User: I'm looking at the face of an acyl-CoA synthetase from Enterobacterales that an antibody covers: two helices, around E16 to H27 and Q51 to H59, and the loop from H60 to Y65. Residues are counted sequentially along each chain.
Target: MAISNPLDLRDDASSEHYVKTLDILLHSQDFDALMVIHSPSAAAPATESAQVLIEAVKHHPRSKYVSLLTNWCGEHSSQEARRLFSEAGLPTYAAASYSGRNHHCFYAYGRVPA
Starting antibody, heavy and light variable domains: VH: QVQLQQSGAELVKPGASVKLSCKASGYTFTSYAMYWVKQRPGQGLEWIGEIFGKSGLKNFNEKFKSKATLTVDKSSSTAYMQLSSLTSEDSAVYYCTRYDDDEYWGQGTLVTVSA VL: DIQMTQSPASLSVSVGETVTITCRASENINNLVAWYQQKQGKSPQLLVYAASNSADGVPSRFSGSGSGTQYSLKINSLQSEDFGSYYCQHEGLTSSTFGGGTKLEIK
What holds it there, and how are changes judged?

Reply: In the model, heavy F52 lies on E55 and A56, while heavy G53, K54 and S55 hydrogen-bond to E55. Light L93 sits among L22, D23, L26, A56 and H60, and light N30 and H90 meet H27. Structures and binding changes alike are computed by models that predict and score interfaces; nothing here is measured.

User: The first design combines four replacements: heavy S to D at position 31, Y to F at 32 and G to T at 53, plus light T to V at 94. Do they favour binding or disfavour it?

Reply: They are predicted to favour it plainly, so this design becomes the parent sequence. In the first heavy loop, D31 gains a backbone hydrogen bond to H59, while F32 still only grazes that residue. T53 keeps its backbone bond to E55. In the third light loop, V94 loses T94's hydrogen bonds to D23 but still packs on V19, K20 and D23. Perhaps valine suits the greasy part of that patch, though the four changes can't be separated.

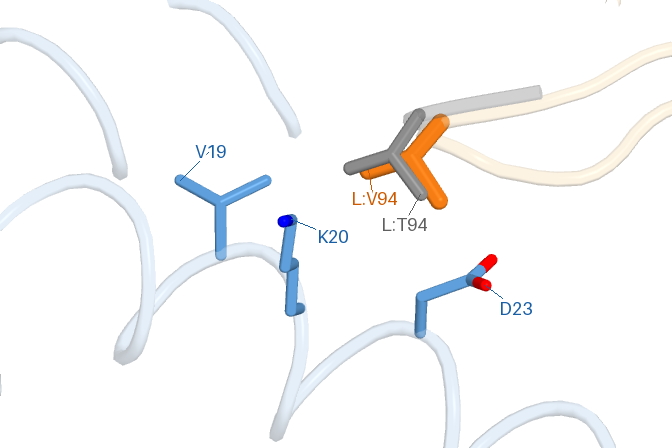
Light T to V at position 94, old side chain gray and new one orange, beside target residues V19, K20 and D23 in blue. Throughout, dashed lines are the polar contacts of just the one model drawn; some don't hold up in repeat predictions, and the text doesn't count them.

User: Next come heavy Y to H at position 99 and light N to W at 53, H to N at 90 and V to H at 94. Would they tighten or loosen the grip on the target?

Reply: Loosen it greatly, by prediction; the parent sequence stays. There, heavy Y99 packs on H60 and P61, light H90 bonds to and packs on H27, and light V94 covers V19, K20 and D23. Light N53 only brushes Y65. The new complex has no reliable predicted pose, so its contacts can't be read. Histidine's extra bulk at 94 may fit poorly, but the blame is shared.

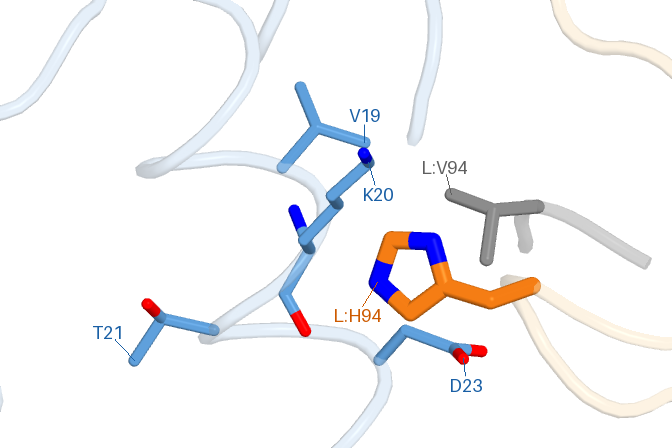
Light V to H at position 94, laid onto the earlier design's pose, near V19, K20, T21 and D23.

User: Could you give me your verdict on heavy Y to F at position 99 with light I to G at 29: a help, a hindrance, or neither?

Reply: A serious hindrance, according to the model, and the parent sequence is kept. Heavy Y99, in the third loop, packs on H60 and P61; light I29, in the first, packs on H27. Glycine has no side chain to replace isoleucine's packing, a possible contributor. Yet phenylalanine keeps an aromatic ring, and without a trustworthy pose the contacts don't explain so large a drop.

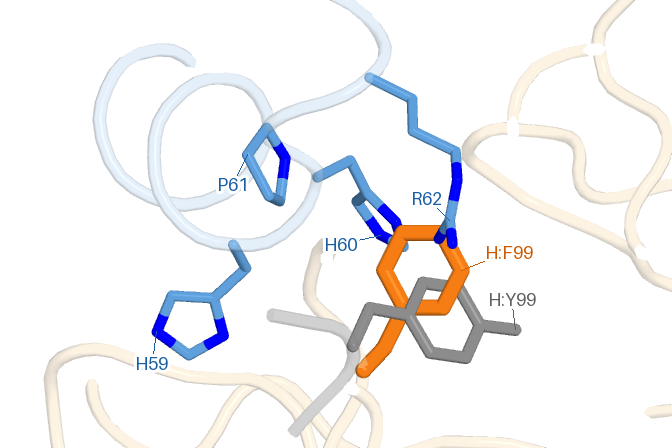
Heavy Y to F at position 99, near H59, H60, P61 and R62.

User: Take heavy T to Y at position 30, D to K at 31 and K to T at 54, with light N to T at 53. Do they favour binding or disfavour it?

Reply: Neither, it seems: predicted binding is about the same, and the parent sequence stands. Heavy Y30 gains a backbone bond to H59 as K31 loses one. T54 gives up K54's packing on E55 but keeps its packing on Q51 and its backbone bond to E55. Light T53 loses only a faint touch on Y65. The gain and loss at H59 may roughly cancel.

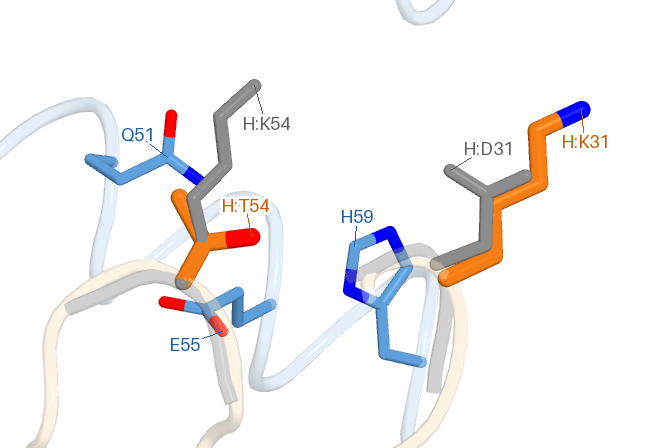
Heavy K to T at position 54 and D to K at 31, near Q51, E55 and H59.

User: Would heavy D to N at position 31 and Y to N at 99, with light L to R at 32 and L to W at 93, tighten or loosen the grip?

Reply: Loosen it greatly, the model expects, so the parent sequence remains. It has a backbone bond from heavy D31 to H59, heavy Y99 on H60 and P61, and light L32 on L26 and H27. Light L93 fills a pocket lined by L22, D23, L26, A56 and H60. Tryptophan may be too bulky for that pocket, but no dependable pose emerges to test this, and any of the four could matter.

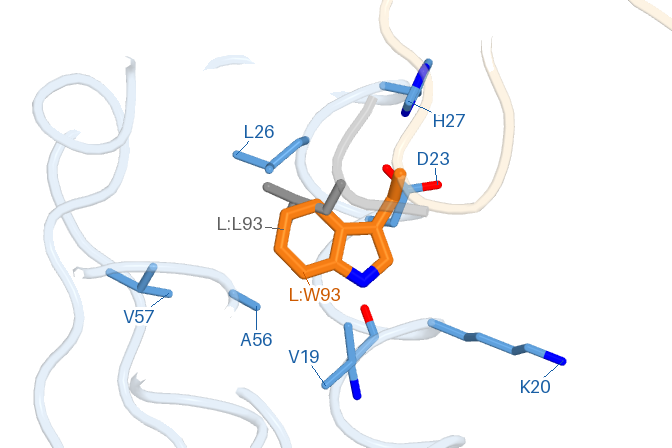
Light L to W at position 93, laid onto the earlier design's pose, near V19, K20, D23, L26, H27, A56 and V57.

User: What is your verdict on heavy D to N at position 31 with S to K at 55: a help, a hindrance, or neither?

Reply: A severe hindrance, by prediction; the parent sequence carries on. D31 offers H59 a backbone bond, and S55, in the second heavy loop, holds E55 through both backbone and side chain. The model finds no convincing new arrangement. Lysine's long chain may not fit where small serine sits, though N31 changed too.

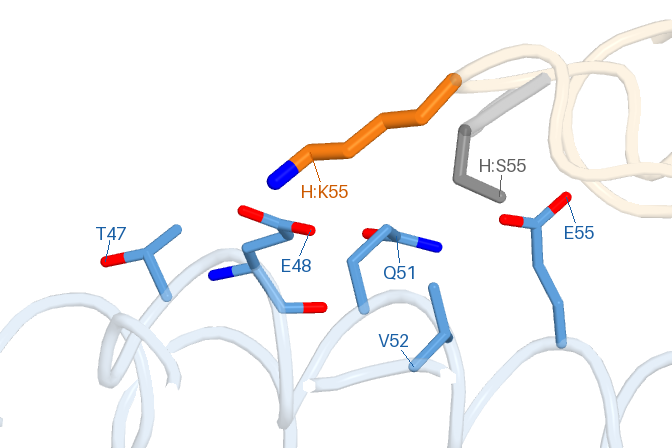
Heavy S to K at position 55, laid onto the earlier design's pose, near T47, E48, Q51, V52 and E55.

User: Do heavy F to E at position 32 and light A to R at 34 favour binding or disfavour it?

Reply: They disfavour it plainly in the prediction, and the parent sequence holds. Oddly, heavy E32 gains a hydrogen bond to H59 and packs on it, where F32 barely reached. Light A34 lightly touched R62; R34 has no steady contact. Putting one arginine near another, both positive, may cost something, but the contacts alone don't settle it.

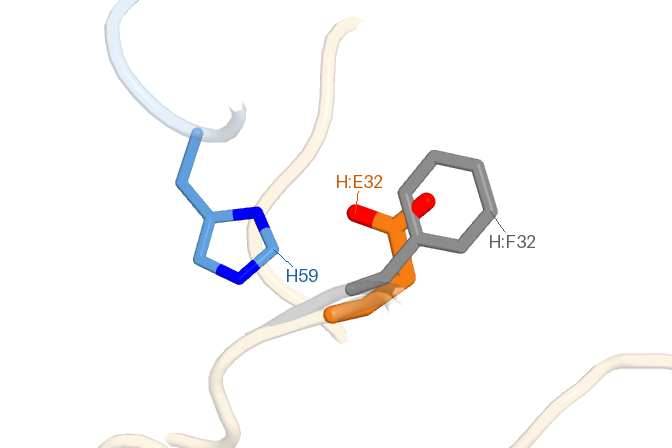
Heavy F to E at position 32, near H59.

User: Would light N to S at position 28 and N to T at 30 tighten or loosen the grip on the target?

Reply: Loosen it greatly, it is predicted, leaving the parent sequence in place. N28 only skims H27. N30 does more: its side chain bonds to the backbones of L26 and Q29 and to D30, and it packs on H27. Threonine is shorter and may not reach all of these partners. The new pose is too uncertain to confirm that or to separate the two changes.

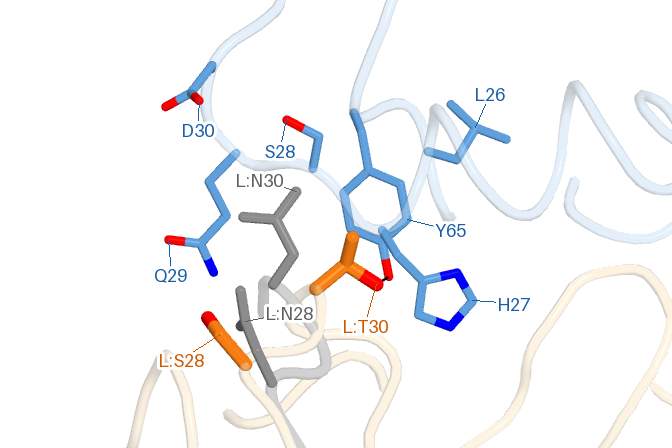
Light N to T at position 30 and N to S at 28, near L26, H27, S28, Q29, D30 and Y65.

User: Your verdict on heavy F to Y at position 52 with light L to Y at 32: a help, a hindrance, or neither?

Reply: A plain help, by prediction, and this design is the new parent sequence. Heavy Y52 keeps F52's packing on E55 and A56 and adds V52 and H60. Light Y32 keeps L26 and H27 and adds S63. Nearby, heavy E50 gains a hydrogen bond to H60 and light N28 one to the backbone of H27, while light N30 loses its bond to Q29. The two tyrosines' wider contact probably helps, but their shares are unknown.

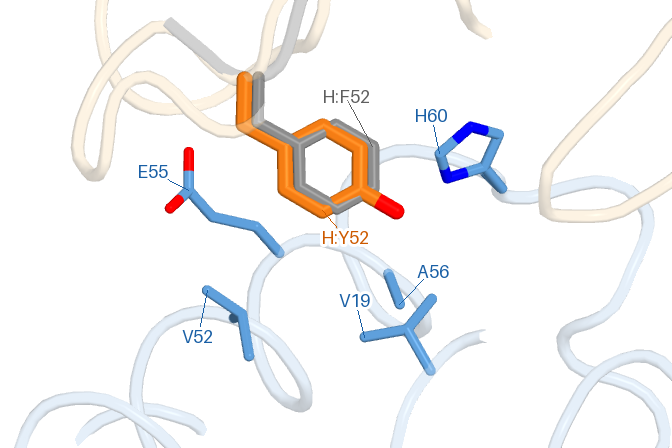
Heavy F to Y at position 52, near V19, V52, E55, A56 and H60.

User: Now heavy S to K at position 55, with light N to S at 30, N to R at 31 and E to D at 91. Do they favour binding or disfavour it?

Reply: They strongly disfavour it in the model; the parent sequence is unchanged. Heavy S55 and light N30 hold E55 and the L26 to D30 stretch, while light N31 has no steady contact. Light E91 packs on R62 and forms a salt bridge with it. Aspartate keeps the charge but is shorter, so it may reach R62 less well. No firm pose is available to check, and the changes came together.

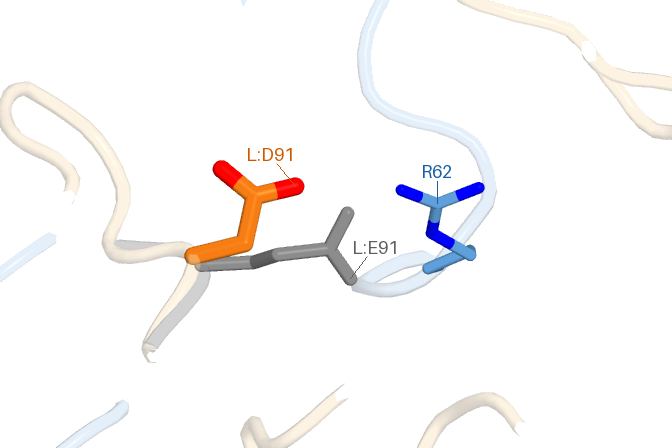
Light E to D at position 91, laid onto the earlier design's pose, near R62.

User: Would heavy F to W at position 32 and L to F at 57, with light I to V at 29 and L to K at 93, tighten or loosen the grip?

Reply: Loosen it greatly, by prediction, so the parent sequence stays. Heavy L57 packs on E16 and V52; heavy F32 and light I29 make only slight contacts. Light L93 is buried against V19, L22, D23, A56 and H60. Lysine's charge probably suits the greasy side of that pocket badly, though the predicted pose is unreliable and three other changes accompany it.

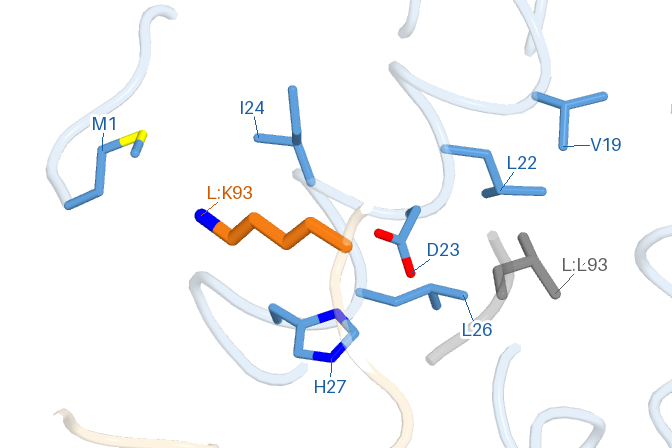
Light L to K at position 93, laid onto the earlier design's pose, near M1, V19, L22, D23, I24, L26 and H27.

User: What about heavy T to L at position 30 and D to Q at 31: a help, a hindrance, or neither?

Reply: Neither, really; the model rates binding about the same and the parent sequence is kept. L30 loses T30's backbone bond to H59, but Q31 keeps D31's. That bond comes from the backbone, which may be why the side chain can change. Light L46 and Y49 also lose their packing on R62, with little predicted effect overall.

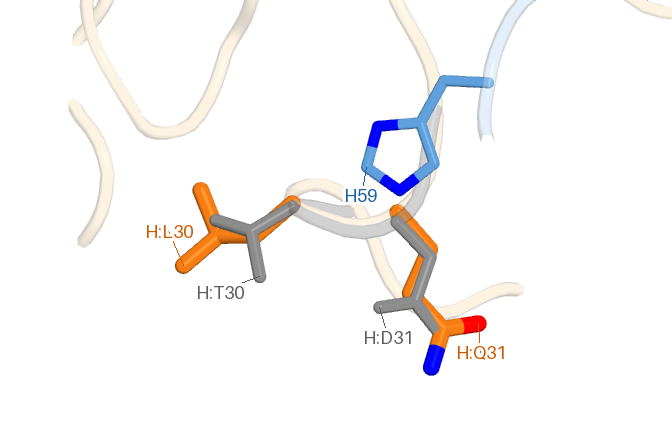
Heavy D to Q at position 31 and T to L at 30, near H59.

User: Do heavy Y to Q at position 35 and light I to Q at 29, N to T at 30 and E to K at 91 favour binding or disfavour it?

Reply: They strongly disfavour it, by prediction, and the parent sequence stands. Light T30 leaves L26, H27 and D30 for R62, and light K91 loses the salt bridge with R62. Heavy Q35 drops a faint touch on H60, while light Q29 still only skims H27. Heavy E50 and Y52 also lose H60, despite a new salt bridge from heavy D31 to K58. Lysine's positive charge facing R62 is a likely part of the cost.

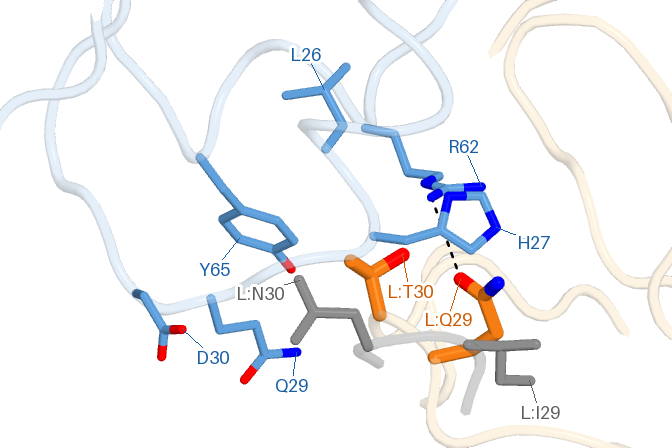
Light N to T at position 30 and I to Q at 29, near L26, H27, Q29, D30, R62 and Y65.

User: Would heavy K to D at position 54 and light Y to D at 32 tighten or loosen the grip?

Reply: Loosen it greatly, the prediction says; the parent sequence remains. Heavy K54 packs on Q51 and E55 and gives E55 a backbone bond, while light Y32 packs on L26, H27 and S63. Aspartate at 54 would put a negative charge near negative E55, a plausible penalty. The model offers no secure pose, and the loss of Y32 may matter as much.

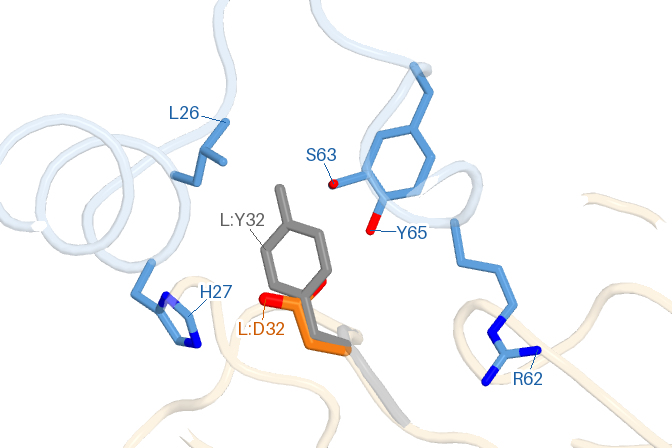
Light Y to D at position 32, laid onto the earlier design's pose, near L26, H27, R62, S63 and Y65.

User: Your verdict on heavy Y to H at position 99 and D to R at 100, with light Y to P at 32 and Y to F at 49?

Reply: A severe hindrance, by prediction, so the parent sequence is retained. Heavy H99 loses Y99's packing on H60 and R62, and light P32 barely meets S63, giving up L26 and H27. Heavy R100 swaps a backbone bond to R62 for a side-chain bond to the backbone of K58, and heavy E103 loses its salt bridge with R62. Light F49 still packs on R62. Adding a positive arginine beside R62 and K58 may be unfavourable, but several losses coincide.

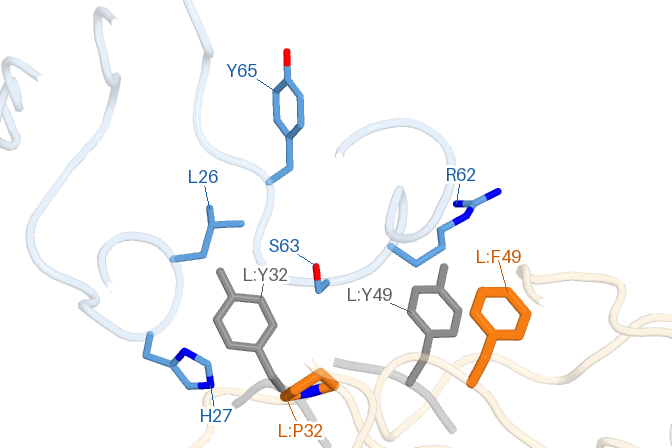
Light Y to P at position 32 and Y to F at 49, near L26, H27, R62, S63 and Y65.

User: Do heavy E to L at position 50 and light Y to H at 32 favour binding or disfavour it?

Reply: They strongly disfavour it in the model, and the parent sequence continues. Heavy E50 hydrogen-bonds to H60, which leucine's side chain cannot do, a likely cost. Light Y32 covers L26, H27 and S63; whether histidine keeps any of that is unclear, since the predicted pose can't be trusted.

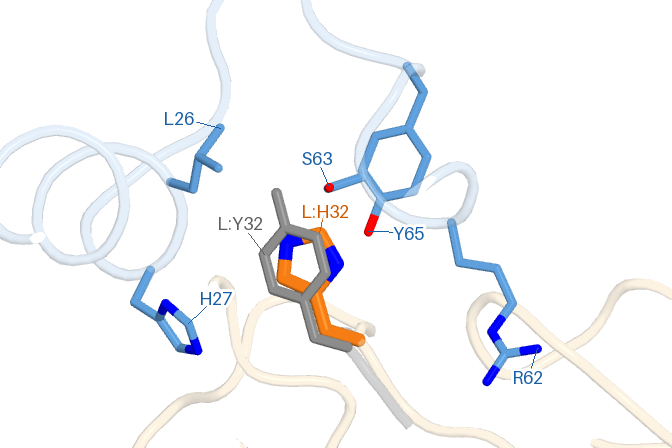
Light Y to H at position 32, laid onto the earlier design's pose, near L26, H27, R62, S63 and Y65.

User: Would heavy Y to L at position 35 and light L to F at 93 tighten or loosen the grip?

Reply: Loosen it plainly, by prediction; the parent sequence is kept. Light F93 keeps its backbone bond to D23 and packs on D23, L26 and H60, but loses V19, L22 and A56. Its bulkier ring may fit the pocket less well. Heavy L35 gains packing on H59, and heavy E50 shifts its bond from H60 to H59 as heavy Y52 leaves H60. The two changes can't be told apart.

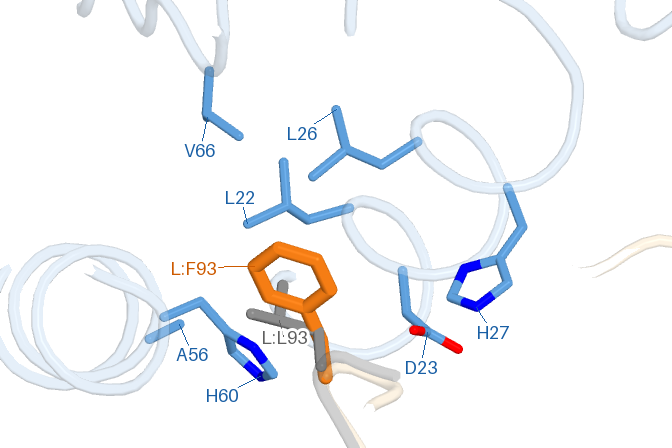
Light L to F at position 93, near L22, D23, L26, H27, A56, H60 and V66.

User: Which design stands as the best overall, and what does this target want from a binder?

Reply: The best is the design that brought in heavy Y52 and light Y32, on top of heavy D31, F32 and T53 and light V94. It is predicted to bind far better than the start, with moderate confidence in its interface.
Best design, heavy and light: VH: QVQLQQSGAELVKPGASVKLSCKASGYTFTDFAMYWVKQRPGQGLEWIGEIYTKSGLKNFNEKFKSKATLTVDKSSSTAYMQLSSLTSEDSAVYYCTRYDDDEYWGQGTLVTVSA VL: DIQMTQSPASLSVSVGETVTITCRASENINNYVAWYQQKQGKSPQLLVYAASNSADGVPSRFSGSGSGTQYSLKINSLQSEDFGSYYCQHEGLVSSTFGGGTKLEIK

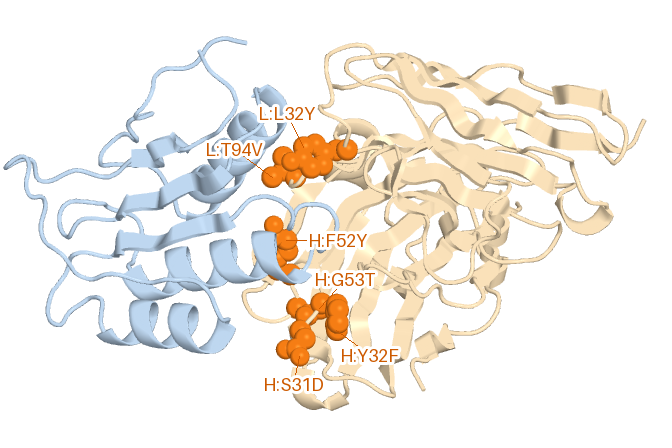
The whole final complex, target pale blue and binder pale orange, with side chains that differ from the start as orange spheres.

User: And the lessons by position?

Reply: The predictions favor a snug, greasy contact at light 93: leucine fits, while designs with tryptophan, lysine or phenylalanine there all fall back. Beside it, light 94 suits small valine. Broad aromatic side chains look good at heavy 52 and light 32, where tyrosine reaches H60 and S63; arginine, aspartate, proline and histidine at light 32 all appear in much weaker designs.

Around E55, keep small serine at heavy 55 and avoid a negative charge at heavy 54, where lysine or threonine serves. For R62, keep glutamate at light 91 and avoid adding positive charge nearby. Keep asparagine at light 30 for the L26 to D30 stretch, glutamate at heavy 50 for H60, and tyrosine at heavy 99. Heavy 30 and 31 seem more forgiving, though asparagine at 31 appears only in failing combinations. Most of these changes were made together, so each lesson is a predicted tendency, not a proven rule.